Mutating a minibinder against a cupin domain

The starting design was a 64-residue minibinder that laid two helices against a cupin type-2 domain-containing protein from Actinomycetes. Every structure and every effect on binding here was computed, not measured.

Target sequence: MSGPDPIGVTVVRPGEGVVVTLPGFGAVFKLSGKTNGGEVSIVEHPFAVGLLTAAHRHTREDEHSIVLAGEIGFRSDDSEVVLGPGGYITKPRGQMHAMWNAGSEPGRIIEVITPGGFENYFRELGELLVEHDRDPAGTPLHELPEFGELADKYGLTYGSPEWMDDIARRYGLNPPSH

Starting design: MTERIRYKLDEYVFEVDSDGNIYFYDDDNYDGEPNYDLYFELASYYPEELFRLVKEARKELKKR

Predicted structure:
């Protein structure tokens, strides 16, 4: 008679993944939430020297970062740490956080996102960027109406720019690519 | 077969399709499959240039 269906496997090789290219940043989707009923998504991020992410808060997802290469800084509310390869940090939903390249060489992280589905923000952002000419006055991206609406759709809240001022000065970081 | 636009950035040759998929090549490895290792090198050293070229390709391919 019928038994339970076999458990399938998903294989994503090192050279495989869906790439989304963003200003000064990017993501590679390794495990889509679609493959596991929305339980988890896994992306990877490159960290160019001087990279600083905008301070932001996820209202729906926890993020767990694993450093694959380089020295990566993490701040989540009042906690601040720099991790080398093999380091792990959990960044709970509801906390304000940012990440930066704390070293002099490029870095790379795995980002495990629970529950899954947030990778769709990066995809929709990439699509919106194709149709939009950025404001040359340097307005932060999320402050532009359609980009702010996209952030709201995915439950993102952005922090004030000065929240990272001391860290940006200490590490010589670039302003976030708005 | 999805259309692609070919670019050269530094010594790297890559192609972009209308969905933003990136197909990287070097001298001995240009069989048309994506190469994520080369993506990380470009994104690590030329992130703004990579973004500009990928955006340009996607805009052009959507017109076709």
């Amino acid at each position: 008679m019928s038994g339970p269906d076999p458990i399938g496997v998903t294989v994503v090789r090192p050279g495989e993944g869906v790439v989304v290219t963003l200003p000064g940043f990017g993501a590679v989707f390794k495990l889509s939430g679609k493959t596991n009923g929305g339980e988890v998504s896994i992306v990877e991020h490159p960290f160019a020297v001087g990279l600083l992410t905008a301070a932001h808060r996820h209202t729906r997802e926890d993020e767990h970062s694993i450093v694959l290469a380089g020295e990566i800084g993490f701040r989540s509310d009042d906690s601040e740490v720099v991790l080398g390869p093999g380091g792990y940090i959990t960044k709970p939903r509801g906390q304000m956080h940012a990440m930066w390249n704390a070293g002099s060489e490029p870095g790379r992280i795995i980002e495990v996102i629970t529950p899954g589905g947030f990778e769709n923000y990066f995809r929709e952002l990439g699509e919106l960027l194709v149709e939009h000419d950025r404001d040359p006055a340097g307005t932060p991206l999320h402050e532009l109406p359609e980009f702010g609406e996209l952030a709201d759709k995915y439950g993102l809240t952005y922090g004030s720019p000065e929240w990272m001022d001391d860290i940006a000065r200490r590490y010589g970081l670039n302003p976030p690519s708005h | 077969m999805t259309e692609r636009i070919r670019y050269k950035l530094d010594e790297y040759v890559f192609e972009v399709d209308s969905d933003g998929n990136i197909y990287f090549y070097d001298d001995d490895n240009y069989d048309g499959e994506p190469n994520y290792d080369l993506y990380f090198e470009l994104a690590s050293y030329y992130p703004e240039e990579l973004f500009r070229l990928v955006k340009e390709a996607r805009k052009e391919l959507k017109k076709r």

The binder's first helix set Y36, Y39 and F40 against the target's strands, around V19, V28 and P46. Along the second helix, P47, L50 and F51 covered the target's T21 to G24 stretch, while K55, R58 and K59 reached a target helix at V130.

1. When introduced into this binder, P34Y had essentially no effect on predicted binding. The loop proline had only grazed target G15, and the tyrosine reached target V19. Elsewhere, binder R58 gained a salt bridge to target E127, while binder Y39 lost target P46. The gains and losses may have cancelled, and the proline stayed.

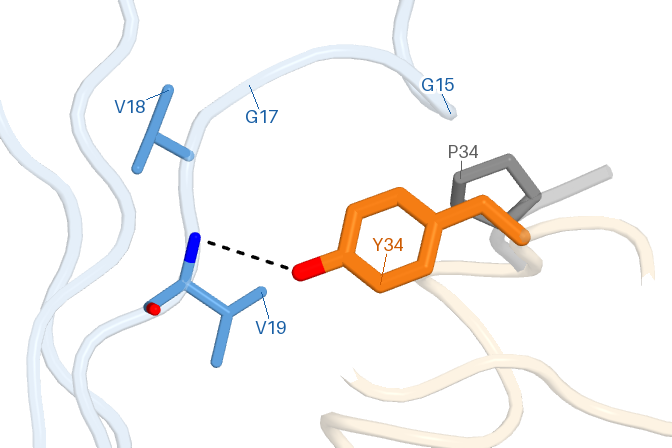
P34Y near target G15 and V19, with the old side chain in gray, the new one in orange and target residues in blue. Only one of the repeated predictions is pictured each time, with dashes for its possible hydrogen bonds; only those that persist from model to model count as bonds in the text.

2. The binder with N21A was predicted to underperform the running best. This asparagine, in the binder's third strand, had no consistent contact with the target, yet the alanine mutant could not be placed reliably. The contacts did not explain the loss.

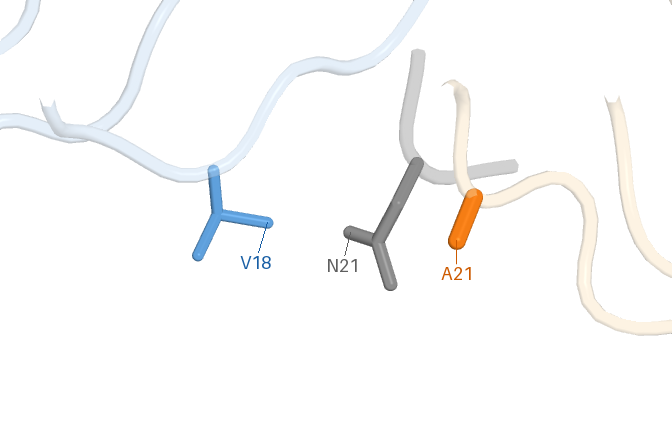
N21A beside target V18.

3. The predicted effect of F40Y was that binding got neither stronger nor weaker. The first-helix phenylalanine had rested on target E44, H45, P46 and R108. Tyrosine kept most of that, traded H45 for V28 and hydrogen-bonded to E44. The site seemed to accept either ring without rewarding the hydroxyl, so F40 remained.

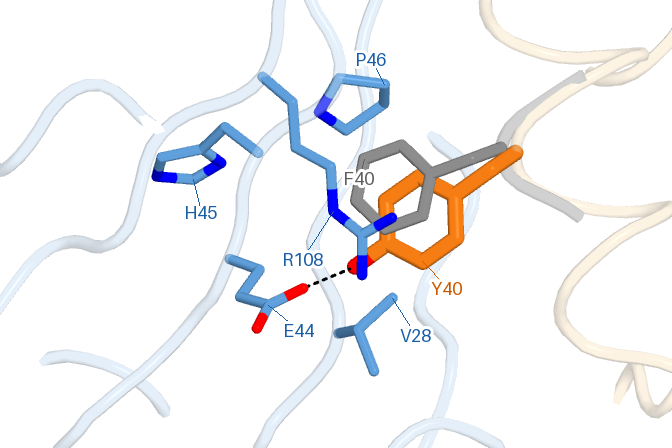
F40Y among target V28, E44, H45, P46 and R108.

4. Introducing K55Y impaired predicted binding. From the second helix, the lysine had hydrogen-bonded to the backbone of target L129 and H132 and leaned on V130. With tyrosine, the binder's position became uncertain. A flexible chain ending in an amine probably suited those backbone carbonyls better than a rigid ring.

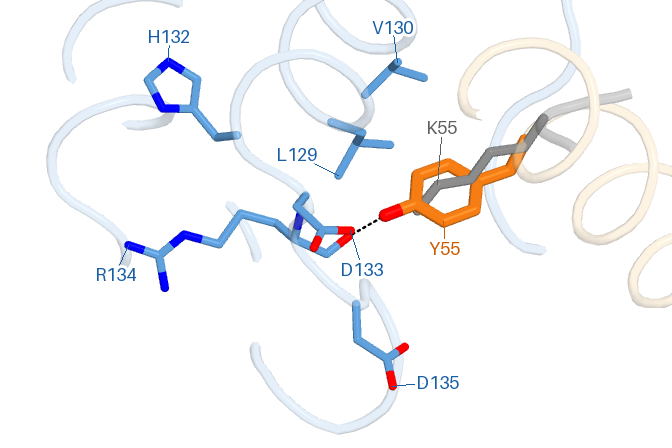
K55Y near target L129, V130, H132 and D133.

5. The binder with Y39D fell far behind the running best in the prediction. The tyrosine had covered target V19, V28 and P46, and without it no dependable complex emerged. Aspartate presumably left this nonpolar patch poorly covered, while bringing in a charge that would be costly to bury.

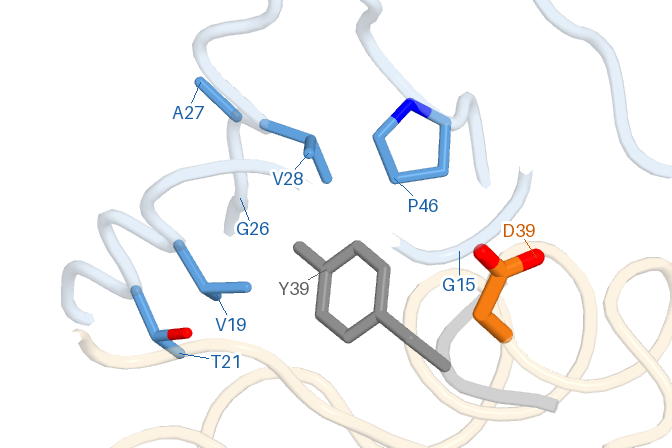
Y39D facing target V19, V28 and P46.

6. The computed effect of P47A was much weaker binding. The proline, early in the second helix, had nestled against target G24 and A48, whereas the alanine mutant had no well-defined placement. Proline may have supplied both a close-fitting ring and a stiff backbone where one binder helix gave way to the next.

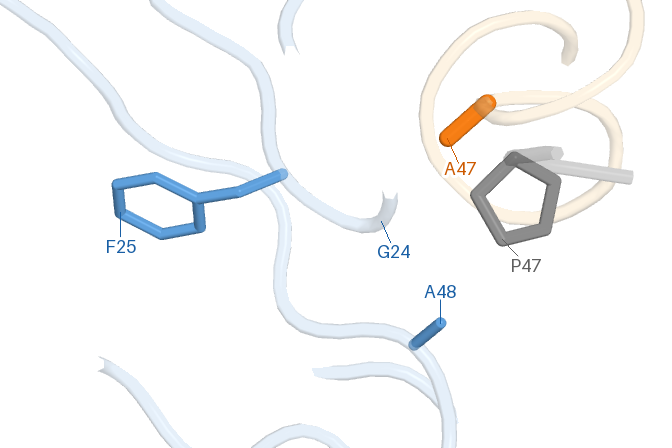
P47A next to target G24, F25 and A48.

7. Once in the binder, I22G reduced predicted binding. The isoleucine had reached from the third strand onto target V19, which glycine scarcely met. Binder N21 and F24 picked up contacts, but binder P47 lost target G24 and binder E48 lost its hydrogen bond to target S177. Glycine probably both removed useful packing and loosened the strand.

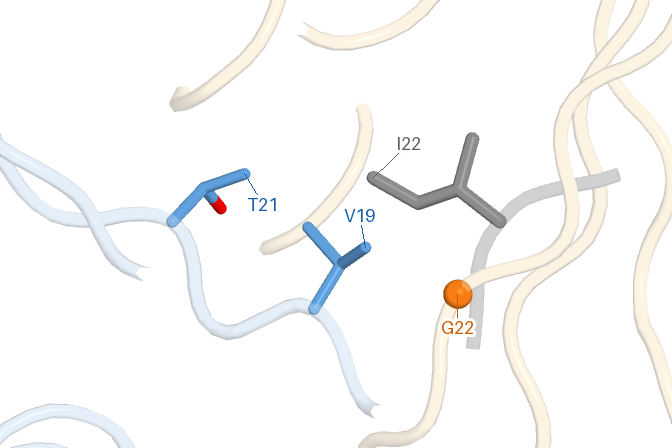
I22G opposite target V19 and T21.

8. The binder with R58E was expected to bind less well than the running best. The second-helix arginine had lain against target V130, and the glutamate mutant could not be docked with confidence. Target E127 was close by, so reversing the charge plausibly turned attraction into repulsion.

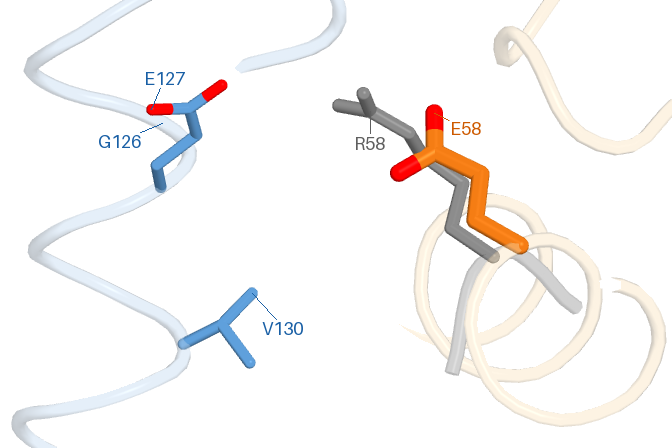
R58E near target G126, E127 and V130.

9. The predicted effect of L50Y was weaker binding. Leucine, on the second helix, had packed against target T21, and the tyrosine version found no convincing arrangement on the target. The longer, flatter side chain may have fitted poorly into that space.

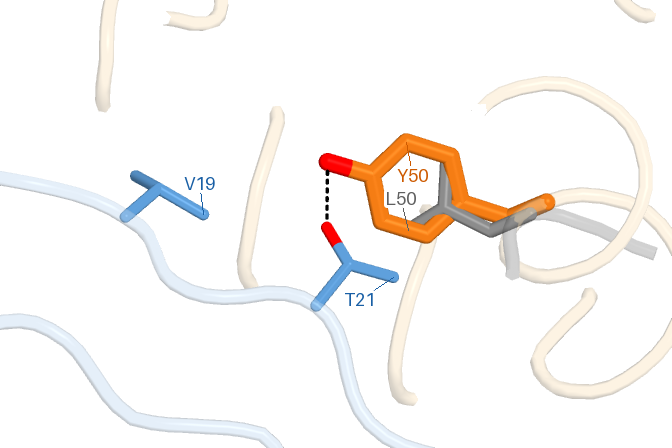
L50Y beside target V19 and T21.

10. When introduced, A43L left predicted binding about where it was. Alanine and leucine alike met target P46 from the first helix. Binder Y39 gained a hydrogen bond to target T21, and binder K59 a salt bridge to target D133, without clear benefit. The extra bulk appeared tolerable but unnecessary, and the starting design remained the running best.

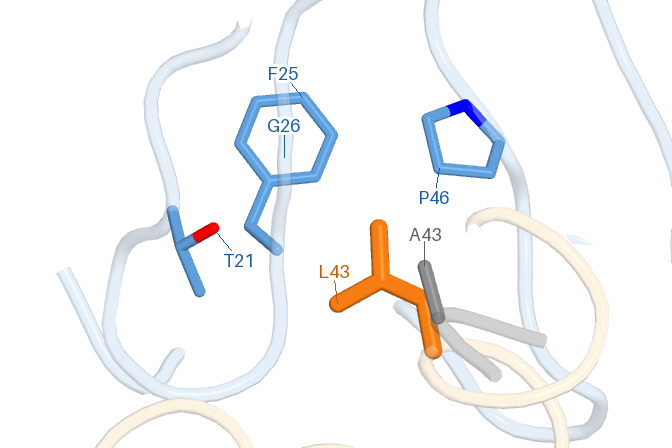
A43L near target F25, G26 and P46.

11. The binder with K62R was predicted to outbind the running best. Near the end of the second helix, lysine had only brushed target V130 and E131. Arginine settled onto V130 and formed a salt bridge with target E127, as binder R58 now did too. Its reach and broad charged tip likely suited this acidic helix. K62R was carried forward.

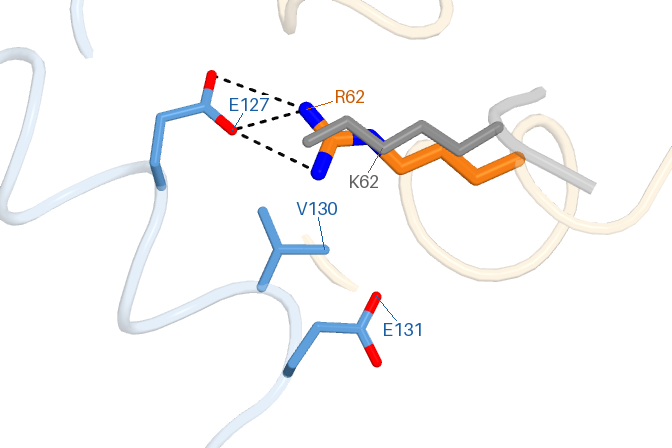
K62R facing target E127, V130 and E131.

12. The modelled effect of Y36T was stronger binding. In the running best, this first-helix tyrosine had touched target P14, G15 and V28 and hydrogen-bonded to E44 and R108. Threonine gave up those bonds but lay along the target's G15 to G17 loop and against V19 and V28. It hydrogen-bonded to the backbone of G15 and E16, and its own backbone bonded to that of G15. Binder Y39 also gained a bond to the backbone of target G26. The smaller residue apparently let the helix sit closer, and Y36T joined K62R in the running best.

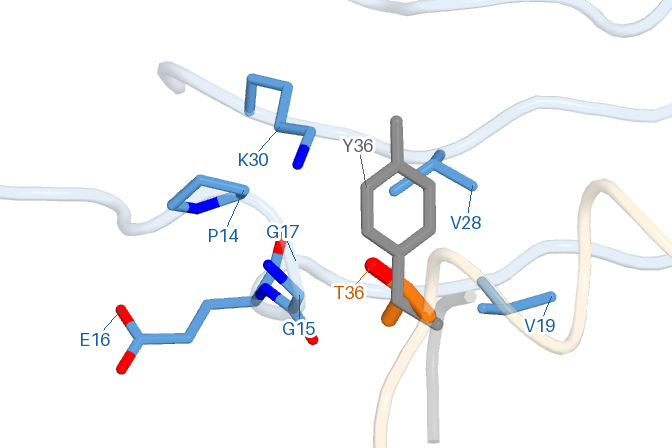
Y36T beside target G15, E16, G17, V19 and V28.

13. Placed in this binder, T36E impaired predicted binding. Glutamate formed salt bridges with target K30 and R108, but it came close to the like charge of target E44 and lost threonine's contacts with E16, G17 and V19. The backbone-to-backbone bond with target G15 disappeared as well. The salt bridges seemingly could not pay for the repulsion and the looser fit, so threonine stayed.

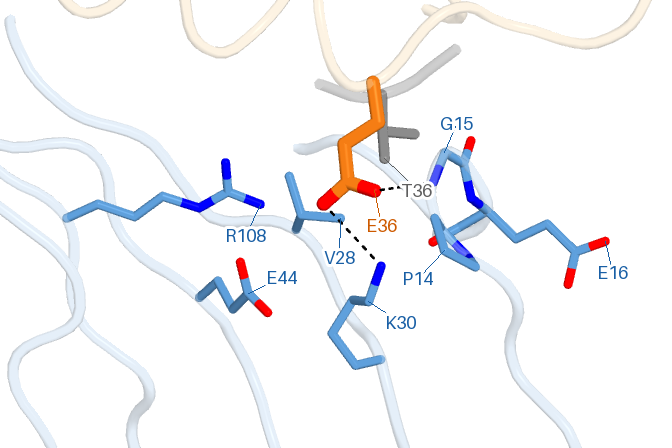
T36E among target G15, V28, K30, E44 and R108.

14. The binder with L50A was predicted to perform far worse than the running best. Alanine no longer held the leucine's contact with target T21, and the effects spread to the first helix: binder T36 lost target V19, and binder Y39 lost target G26 and P46. Since tyrosine had also fared poorly here, leucine's size and shape probably helped seat both helices.

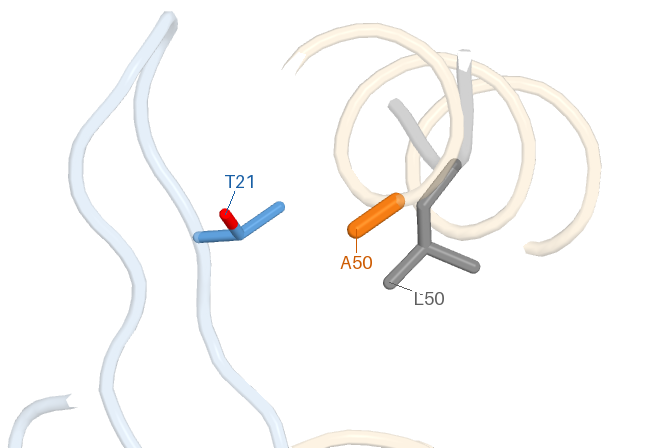
L50A opposite target T21.

15. The predicted effect of Y39W was tighter binding. Tryptophan kept the tyrosine's packing on target V19, V28 and P46, spread onto G26 and A27, and hydrogen-bonded to T21 in place of the G26 backbone. Some outlying contacts from binder E48 and R62 were lost. Fuller coverage of the patch probably outweighed them, consistent with the large predicted drop for aspartate here. Y39W entered the running best.

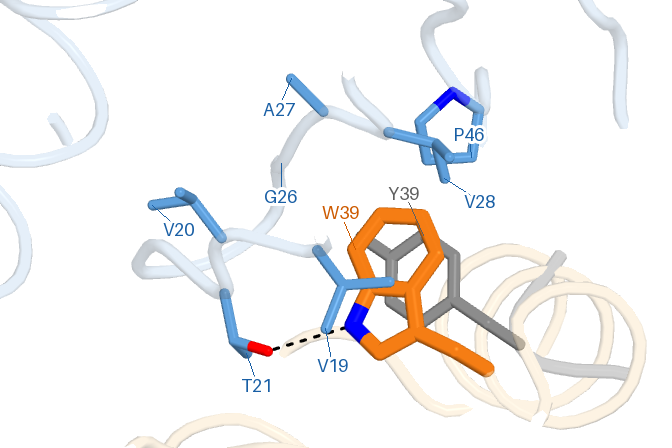
Y39W over target V19, T21, G26, A27, V28 and P46.

16. When introduced into this binder, F51Y made no real difference to predicted binding. The second-helix ring still lay on target T21, L22 and P23 but lost target L129, while binder K59 gained a salt bridge to target D133. The hydroxyl offered no evident advantage, and phenylalanine was kept.

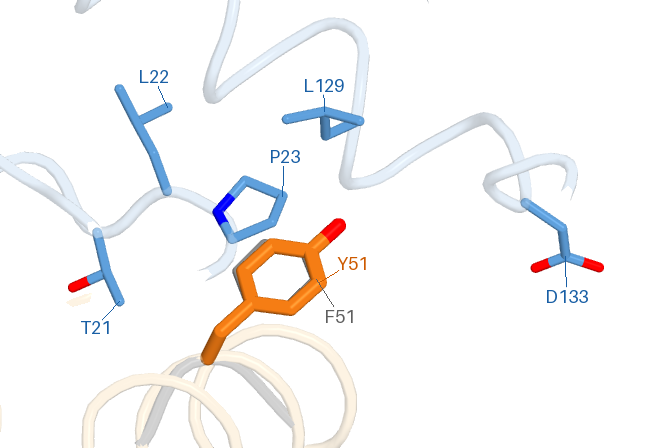
F51Y near target T21, L22, P23 and L129.

The best design overall carried Y36T, Y39W and K62R. Its predicted binding was far better than that of the starting design, and its interface was modelled with confidence.

Final design: MTERIRYKLDEYVFEVDSDGNIYFYDDDNYDGEPNTDLWFELASYYPEELFRLVKEARKELRKR

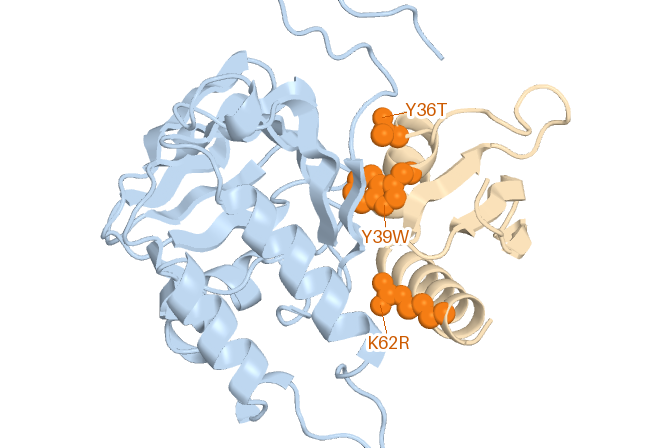
The whole final complex, with the target in pale blue, the binder in pale orange and the side chains that differ from the start as orange spheres.

So what did this target want? On the binder's first helix, the predictions favored a large aromatic at 39, with tryptophan the best of those tried, to cover target V19, V28 and P46. At 36 they favored small, polar threonine, close against the backbone of the target's G15 loop. Position 40 took phenylalanine or tyrosine, and 43 took alanine or leucine.

On the binder's second helix, they favored proline at 47, leucine at 50 against target T21, and either phenylalanine or tyrosine at 51. Farther along, they preferred long, positive side chains: lysine at 55 and arginines at 58 and 62, lying across target V130 and pairing with D133 and E127.

The predictions argued against acidic residues at binder positions 36, 39 and 58, a ring at 55, alanine at 47, and either shrinking or enlarging L50. They also favored keeping N21 and I22 in the binder's strand. A new hydrogen bond or salt bridge alone did not assure a predicted gain, and each improvement came with a closer fit to the target's surface.